# Nanobody mutations against the PacS HMA domain

The target was the HMA domain of the probable copper-transporting ATPase PacS from Synechococcus elongatus: NQQTLTLRGMGCAACAGRIEALIQALPGVQECSVNFGAEQAQVCYDPALTQVAAIQAAIEAAGYHAF

The starting nanobody and first template, numbered sequentially, was: QVQLVESGGGLVQAGGSLRLSCAASGFPLNPEANWWYRQAPGKEREWVAAIEREYGGEWYADSVKGRFTISRDNAKNTVYLQMNSLKPEDTAVYYCNVVVTDPDGDYGMYWGQGTQVTVSA

All structures and outcomes here were computed, and none was measured.

## Step 1: A33L + Y107F

Binder Ala33 in CDR1 grazed target Ala57 and Ala61, while Tyr107 in CDR3 lay against target Arg18, Leu22 and Ala62. The pair made no appreciable difference to predicted binding and was not kept.

Leu33 packed against target Ala57, Ala58 and Ala61, and Phe107 retained Leu22 and Ala62. Binder Trp35 lost its contact with target Ala57 and its hydrogen bond to the Ala54 backbone, so gains and losses may have cancelled.

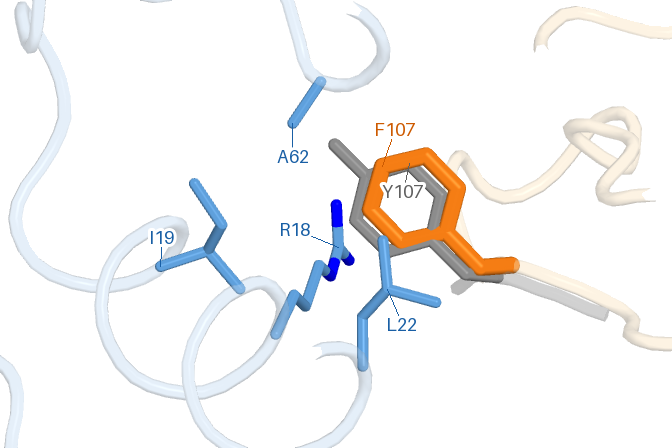
Y107F beside target Arg18, Ile19, Leu22 and Ala62, with the old side chain gray, the new one orange and the target blue. The close-ups each come from a single predicted structure, whose polar contacts are dashed; the text goes by what most predictions agree on, which may be fewer bonds.

## Step 2: E52K + D106R + M109N

Binder Glu52 in CDR2 sat against the like-charged target Glu60. In CDR3, Asp106 formed a salt bridge with target Arg18, and Met109 covered target Ala25 and Leu26. Adding these mutations left predicted binding about the same, and the template stayed.

Lys52 paired with target Glu60 and Asn109 hydrogen-bonded to the target's Ala25 backbone, but Arg106 found no lasting partner and binder Trp35 lost its hydrogen bond. One favorable charge pair may have replaced another.

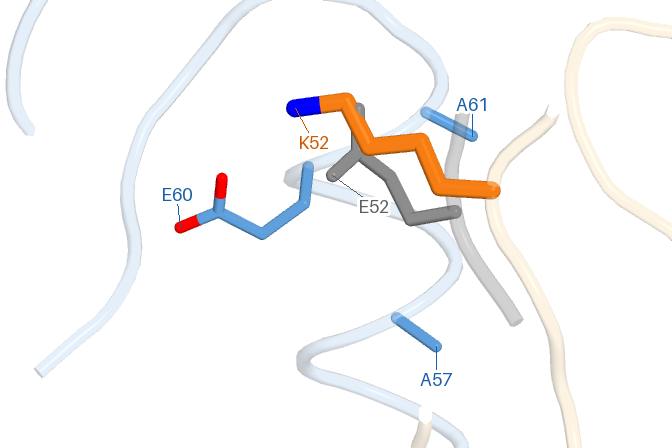
E52K beside target Ala57, Glu60 and Ala61.

## Step 3: D106S + Y107H

Binder Asp106 and Tyr107 both contacted target Arg18, with the ring also reaching Leu22 and Ala62. With both mutations in place, the binder was predicted to bind worse, and they were dropped.

No reliable pose emerged. Losing a charge pair or making the ring smaller and more polar could each have contributed.

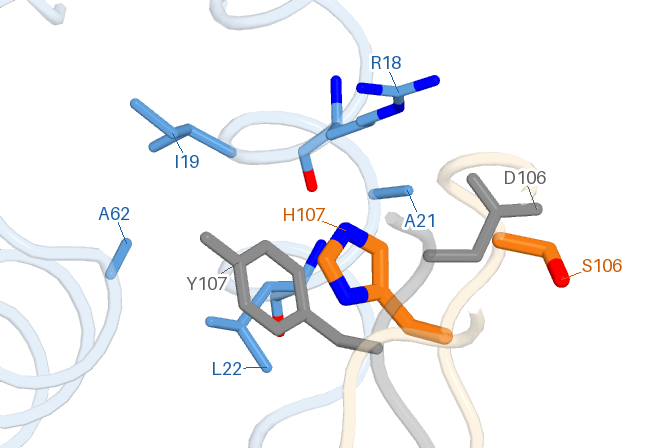
D106S + Y107H laid onto the template's pose, beside target Arg18, Ile19, Ala21, Leu22 and Ala62.

## Step 4: D106L

Here binder Asp106, the partner of target Arg18, changed alone. D106L was a loss for predicted binding and was rejected.

The pose was too uncertain to read. Leucine offers a guanidinium group neither charge nor hydrogen bonds, and probably suited this polar site poorly.

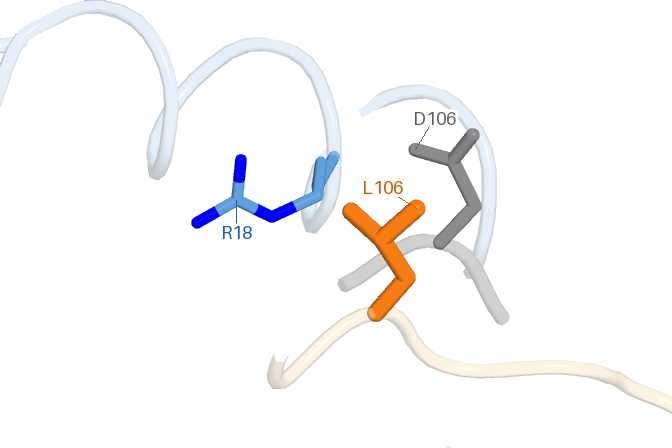
D106L beside target Arg18.

## Step 5: E32D + V99T + D106S

Binder Glu32 in CDR1 touched target Ala61, Val99 in CDR3 touched target Leu22, and Asp106 paired with target Arg18. These mutations made predicted binding far worse and were discarded.

Without a dependable pose, the cause stayed open. Two side chains became shorter, and threonine brought a hydroxyl to a nonpolar contact.

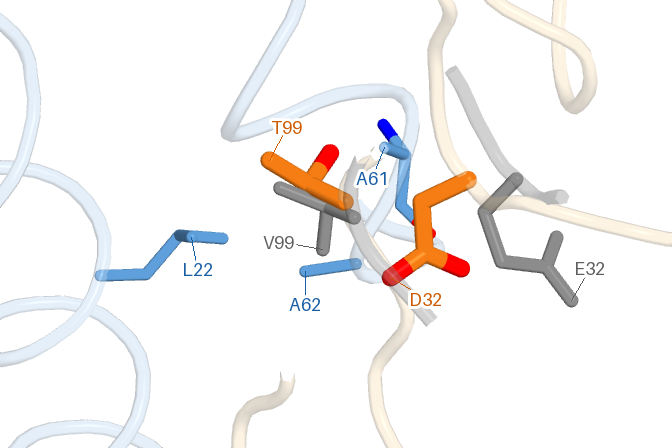
E32D + V99T laid onto the template's pose, beside target Leu22, Ala61 and Ala62.

## Step 6: E54D + Y107R

Binder Glu54 in CDR2 only brushed target Gly63, whereas Tyr107 rested on target Arg18, Leu22 and Ala62. Adding the pair was expected to weaken binding, so the template stood.

The model settled on no trustworthy pose. Arg107 might have been repelled by target Arg18, though its effect was not isolated.

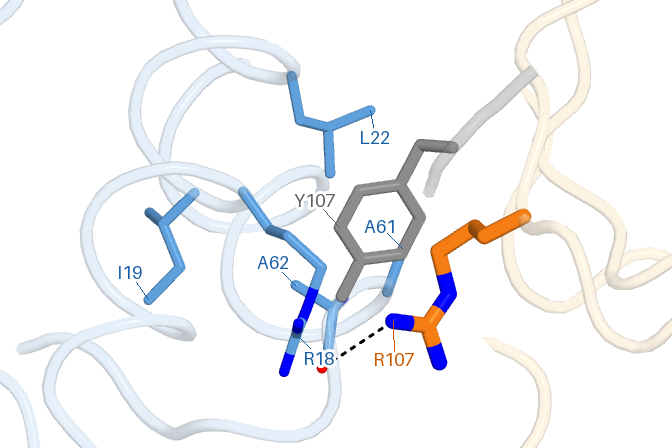
Y107R beside target Arg18, Ile19, Leu22, Ala61 and Ala62.

## Step 7: A33L + G57R + Y107F

The two mutations of step 1 returned alongside a change at binder Gly57, a CDR2 residue with no lasting target contact. With all three in place, predicted binding improved, and this became the template.

Arg57 formed a salt bridge with target Glu60. Leu33 packed as in step 1, at the same cost to binder Trp35, and Phe107 touched target Arg18, Leu22 and Ala62. Since only G57R distinguished the two variants, the new charge pair likely supplied the gain.

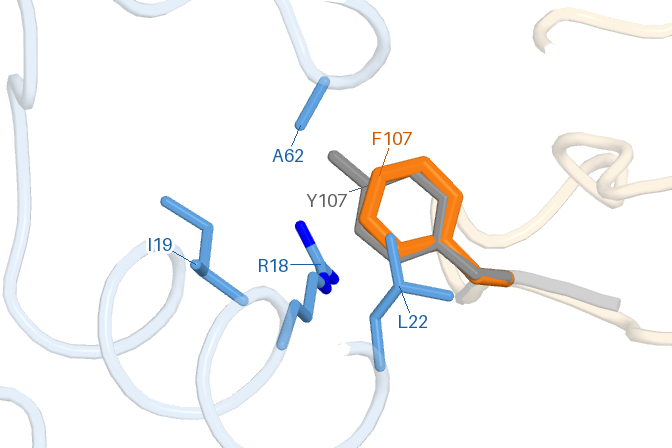
Y107F beside target Arg18, Ile19, Leu22 and Ala62.

## Step 8: W35I

Binder Trp35 in CDR1 still lay against target Leu26, Ala54 and Ala58. W35I was a gain for predicted binding and joined the template.

Ile35 made no persistent target contact, while binder Glu52 now touched target Ala61. Removing the bulky indole beside Leu33 may have let the surfaces settle together, although the contacts alone did not explain the gain.

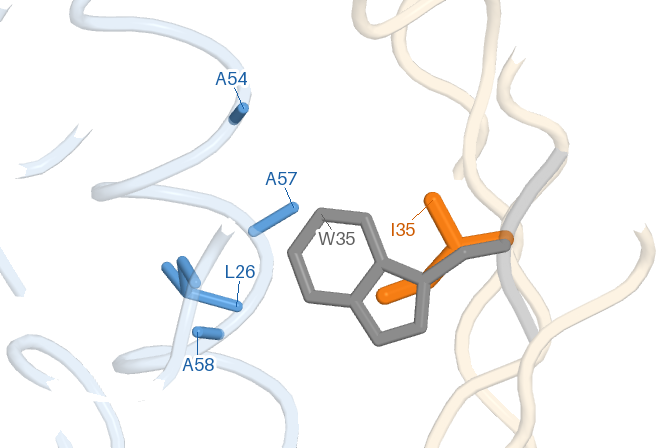
W35I beside target Leu26, Ala54, Ala57 and Ala58.

## Step 9: E54K + M109N

Binder Glu54 had no regular partner in this template, while Met109 covered target Ala25 and Leu26. The mutations made the modelled binding far worse and were not kept.

Lys54 stayed clear of the target, Asn109 only skimmed target Ala25, and framework Trp47 lost target Thr50. Uncovering the nonpolar patch was a plausible cause, but this pair could not establish it.

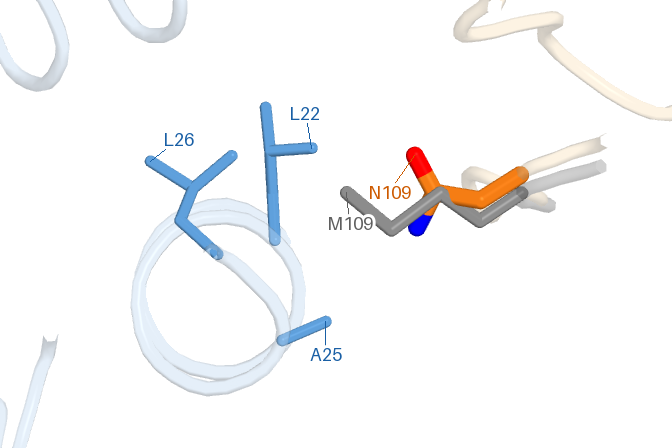
M109N beside target Leu22, Ala25 and Leu26.

## Step 10: Y55K + G108R

Neither binder Tyr55 in CDR2 nor Gly108 in CDR3 touched the target consistently. Adding the pair was predicted to tighten binding, and both entered the template.

Neither new side chain made a stable contact, but the backbone of binder Gly105 gained a hydrogen bond to target Arg18. A shift in loop shape or overall charge might have helped, and neither mutation could be credited alone.

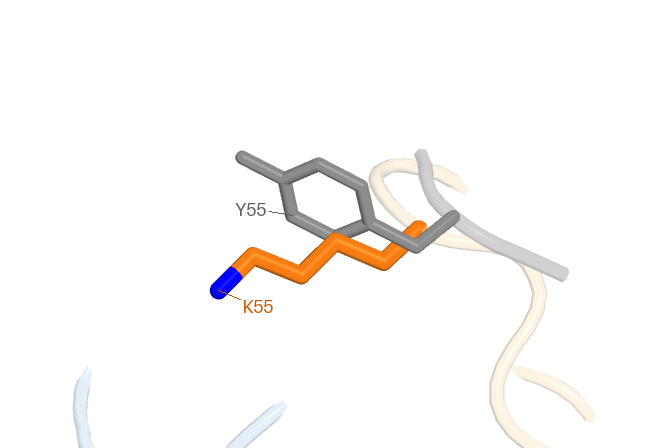
Y55K, with no target residue near enough to be drawn.

## Step 11: A50Y + E52M

In CDR2, binder Ala50 lightly touched target Ala57, and Glu52 rested on target Ala61. With these mutations in place, the binder was expected to bind far worse, and both were dropped.

No credible pose was found. Tyrosine may have been too large for the space against the target helix, but E52M could also have contributed.

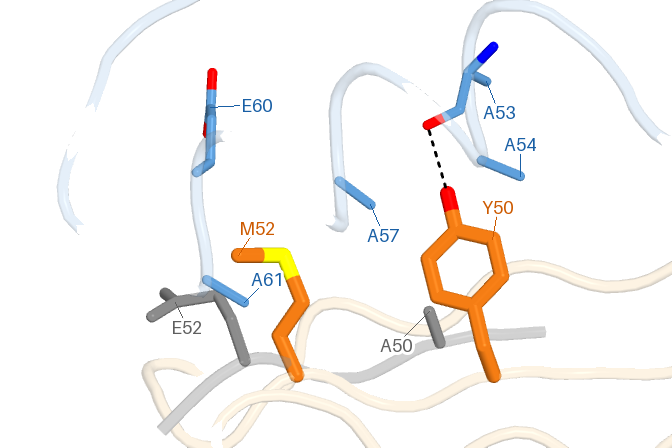
A50Y + E52M beside target Ala53, Ala54, Ala57, Glu60 and Ala61.

## Step 12: M109N

Binder Met109, lying over target Ala25 and Leu26, now changed alone. M109N was a large loss for predicted binding and was rejected.

Asn109 hydrogen-bonded to the target's Ala25 backbone but left Leu26. Binder Glu32 and Val99 lost their packing, and framework Asp62 lost a hydrogen bond to target Gln51. Methionine's nonpolar reach apparently helped seat this template. Its loss had been tolerated in step 2, perhaps because of the accompanying mutations or the different template.

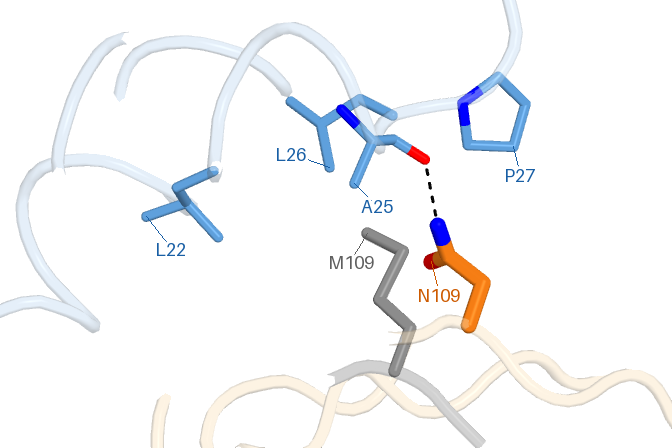
M109N beside target Leu22, Ala25, Leu26 and Pro27.

## Step 13: E52K + T101E + M109N

Binder Glu52 touched target Ala61, Thr101 in CDR3 had no steady partner, and Met109 covered target Ala25 and Leu26. The combination made predicted binding far worse, leaving the template unchanged.

Lys52 gained a salt bridge and a hydrogen bond with target Glu60, but Glu101 engaged nothing and Asn109 hardly reached target Ala25. Binder Leu33 lost target Ala58, Val99 lost Leu22, and Asp106 lost its salt bridge. The new charge pair evidently could not rescue a design carrying M109N on this template.

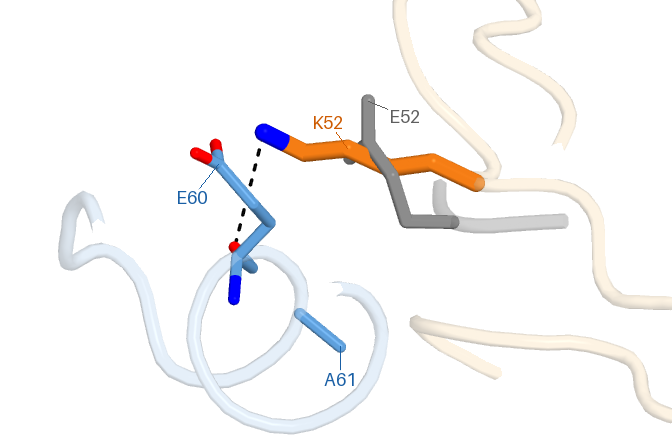
E52K beside target Glu60 and Ala61.

## Step 14: L33V

Binder Leu33 spanned target Ala57, Ala58 and Ala61. Adding L33V was expected to make binding far weaker, so leucine stayed.

Val33 reached only target Ala61. Alanines project little from a helix, so the binder probably needed leucine's length to close the gap, at least once Trp35 was gone.

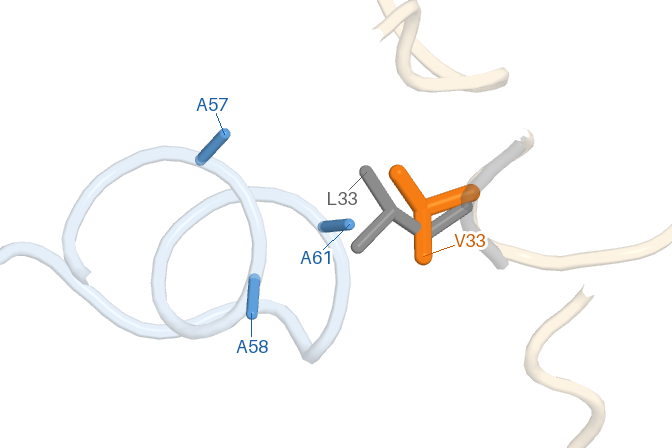
L33V beside target Ala57, Ala58 and Ala61.

## Step 15: D104G + F107V

In CDR3, the backbone of binder Asp104 hydrogen-bonded to target Arg18, and Phe107 lay against target Arg18, Leu22 and Ala62. With both mutations in place, predicted binding was far worse, and they were discarded.

Gly104 lost contact, Val107 kept only target Leu22, and binder Asp106 lost its salt bridge. A floppier loop and a smaller side chain may both have loosened the hold on Arg18.

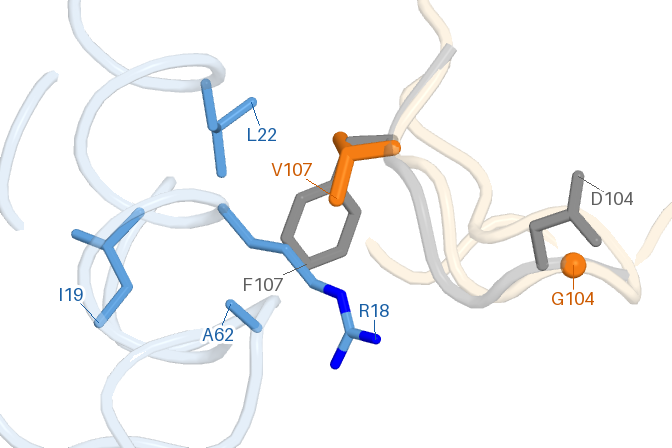
D104G + F107V beside target Arg18, Ile19, Leu22 and Ala62.

## Step 16: D106N

Binder Asp106 formed the template's salt bridge with target Arg18. D106N was roughly neutral for predicted binding and was not adopted.

Asn106 hydrogen-bonded to the same arginine. A similarly shaped polar group apparently sufficed without the charge, whereas leucine had fared worse on the starting template.

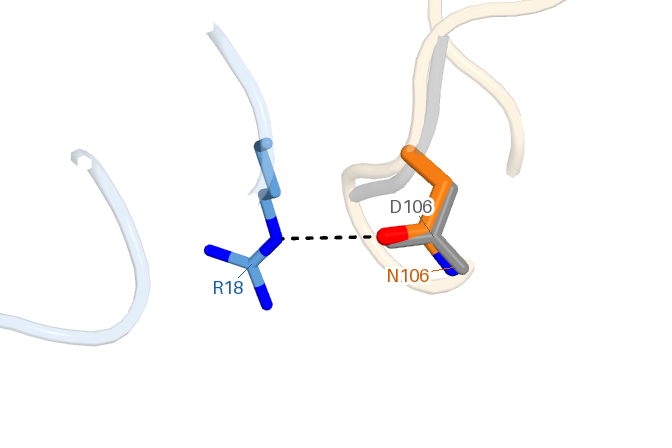
D106N beside target Arg18.

## Step 17: G105Q + D106N + F107D

Binder Gly105, Asp106 and Phe107 all engaged target Arg18, and the ring also covered Leu22 and Ala62. These mutations made predicted binding worse and were not kept.

Asp107 formed a salt bridge with target Arg18 but left the nonpolar residues, and Gln105 and Asn106 held no contact. Binder Trp47, Glu52 and Val99 also lost packing. The new bridge seemingly could not repay these losses, which could not be pinned on one mutation.

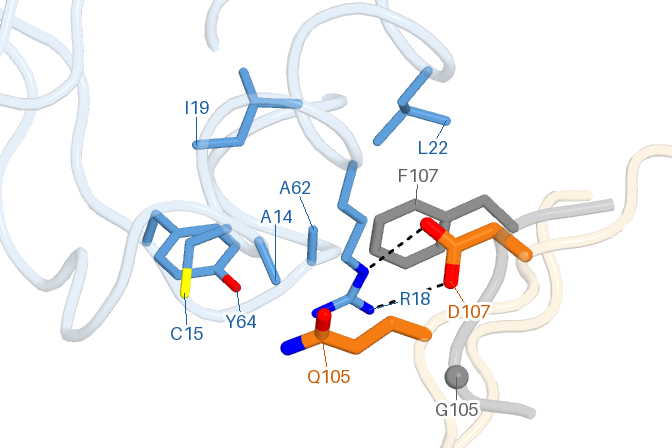
G105Q + F107D beside target Ala14, Cys15, Arg18, Ile19, Leu22, Ala62 and Tyr64.

## The final design and what the target favors

The best design was the template from step 10, carrying A33L + W35I + Y55K + G57R + Y107F + G108R. It was predicted to bind far better than the start, with moderate confidence in the modelled interface.

Its sequence was: QVQLVESGGGLVQAGGSLRLSCAASGFPLNPELNIWYRQAPGKEREWVAAIEREKGREWYADSVKGRFTISRDNAKNTVYLQMNSLKPEDTAVYYCNVVVTDPDGDFRMYWGQGTQVTVSA

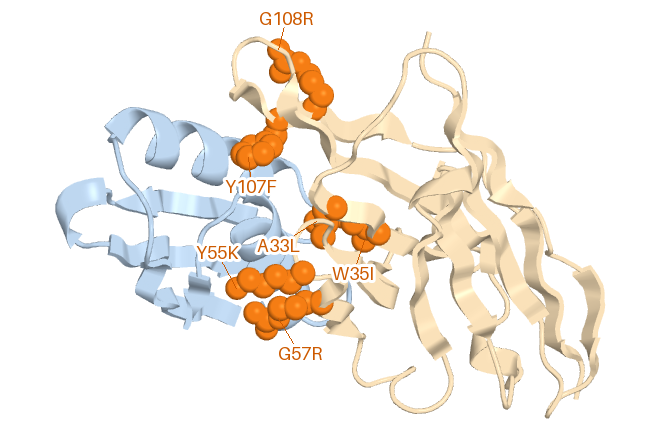
The final complex, with the target pale blue, the binder pale orange and the side chains that differ from the start as orange spheres.

The predictions favored nonpolar side chains with enough reach: binder Leu33 over target Ala57, Ala58 and Ala61, Met109 over target Ala25 and Leu26, and a phenylalanine or tyrosine ring at 107 over target Leu22 and Ala62. With Leu33 present, isoleucine was preferred to tryptophan at binder position 35.

Among polar contacts, they favored binder Arg57 opposite target Glu60, and aspartate or asparagine at 106 facing target Arg18, which also bonded to the CDR3 backbone at 104 and 105. Lys55 and Arg108 helped as a pair, without direct contacts. Binder Trp47, Trp59 and Asp62 lined the target's Leu49 to Glu60 stretch, and Tyr37 and Trp111 met target Pro27, but these were never varied.

The predictions argued against shortening binder Leu33, placing leucine at 106, or giving up nonpolar packing at 109, and probably 107, for a single hydrogen bond or salt bridge.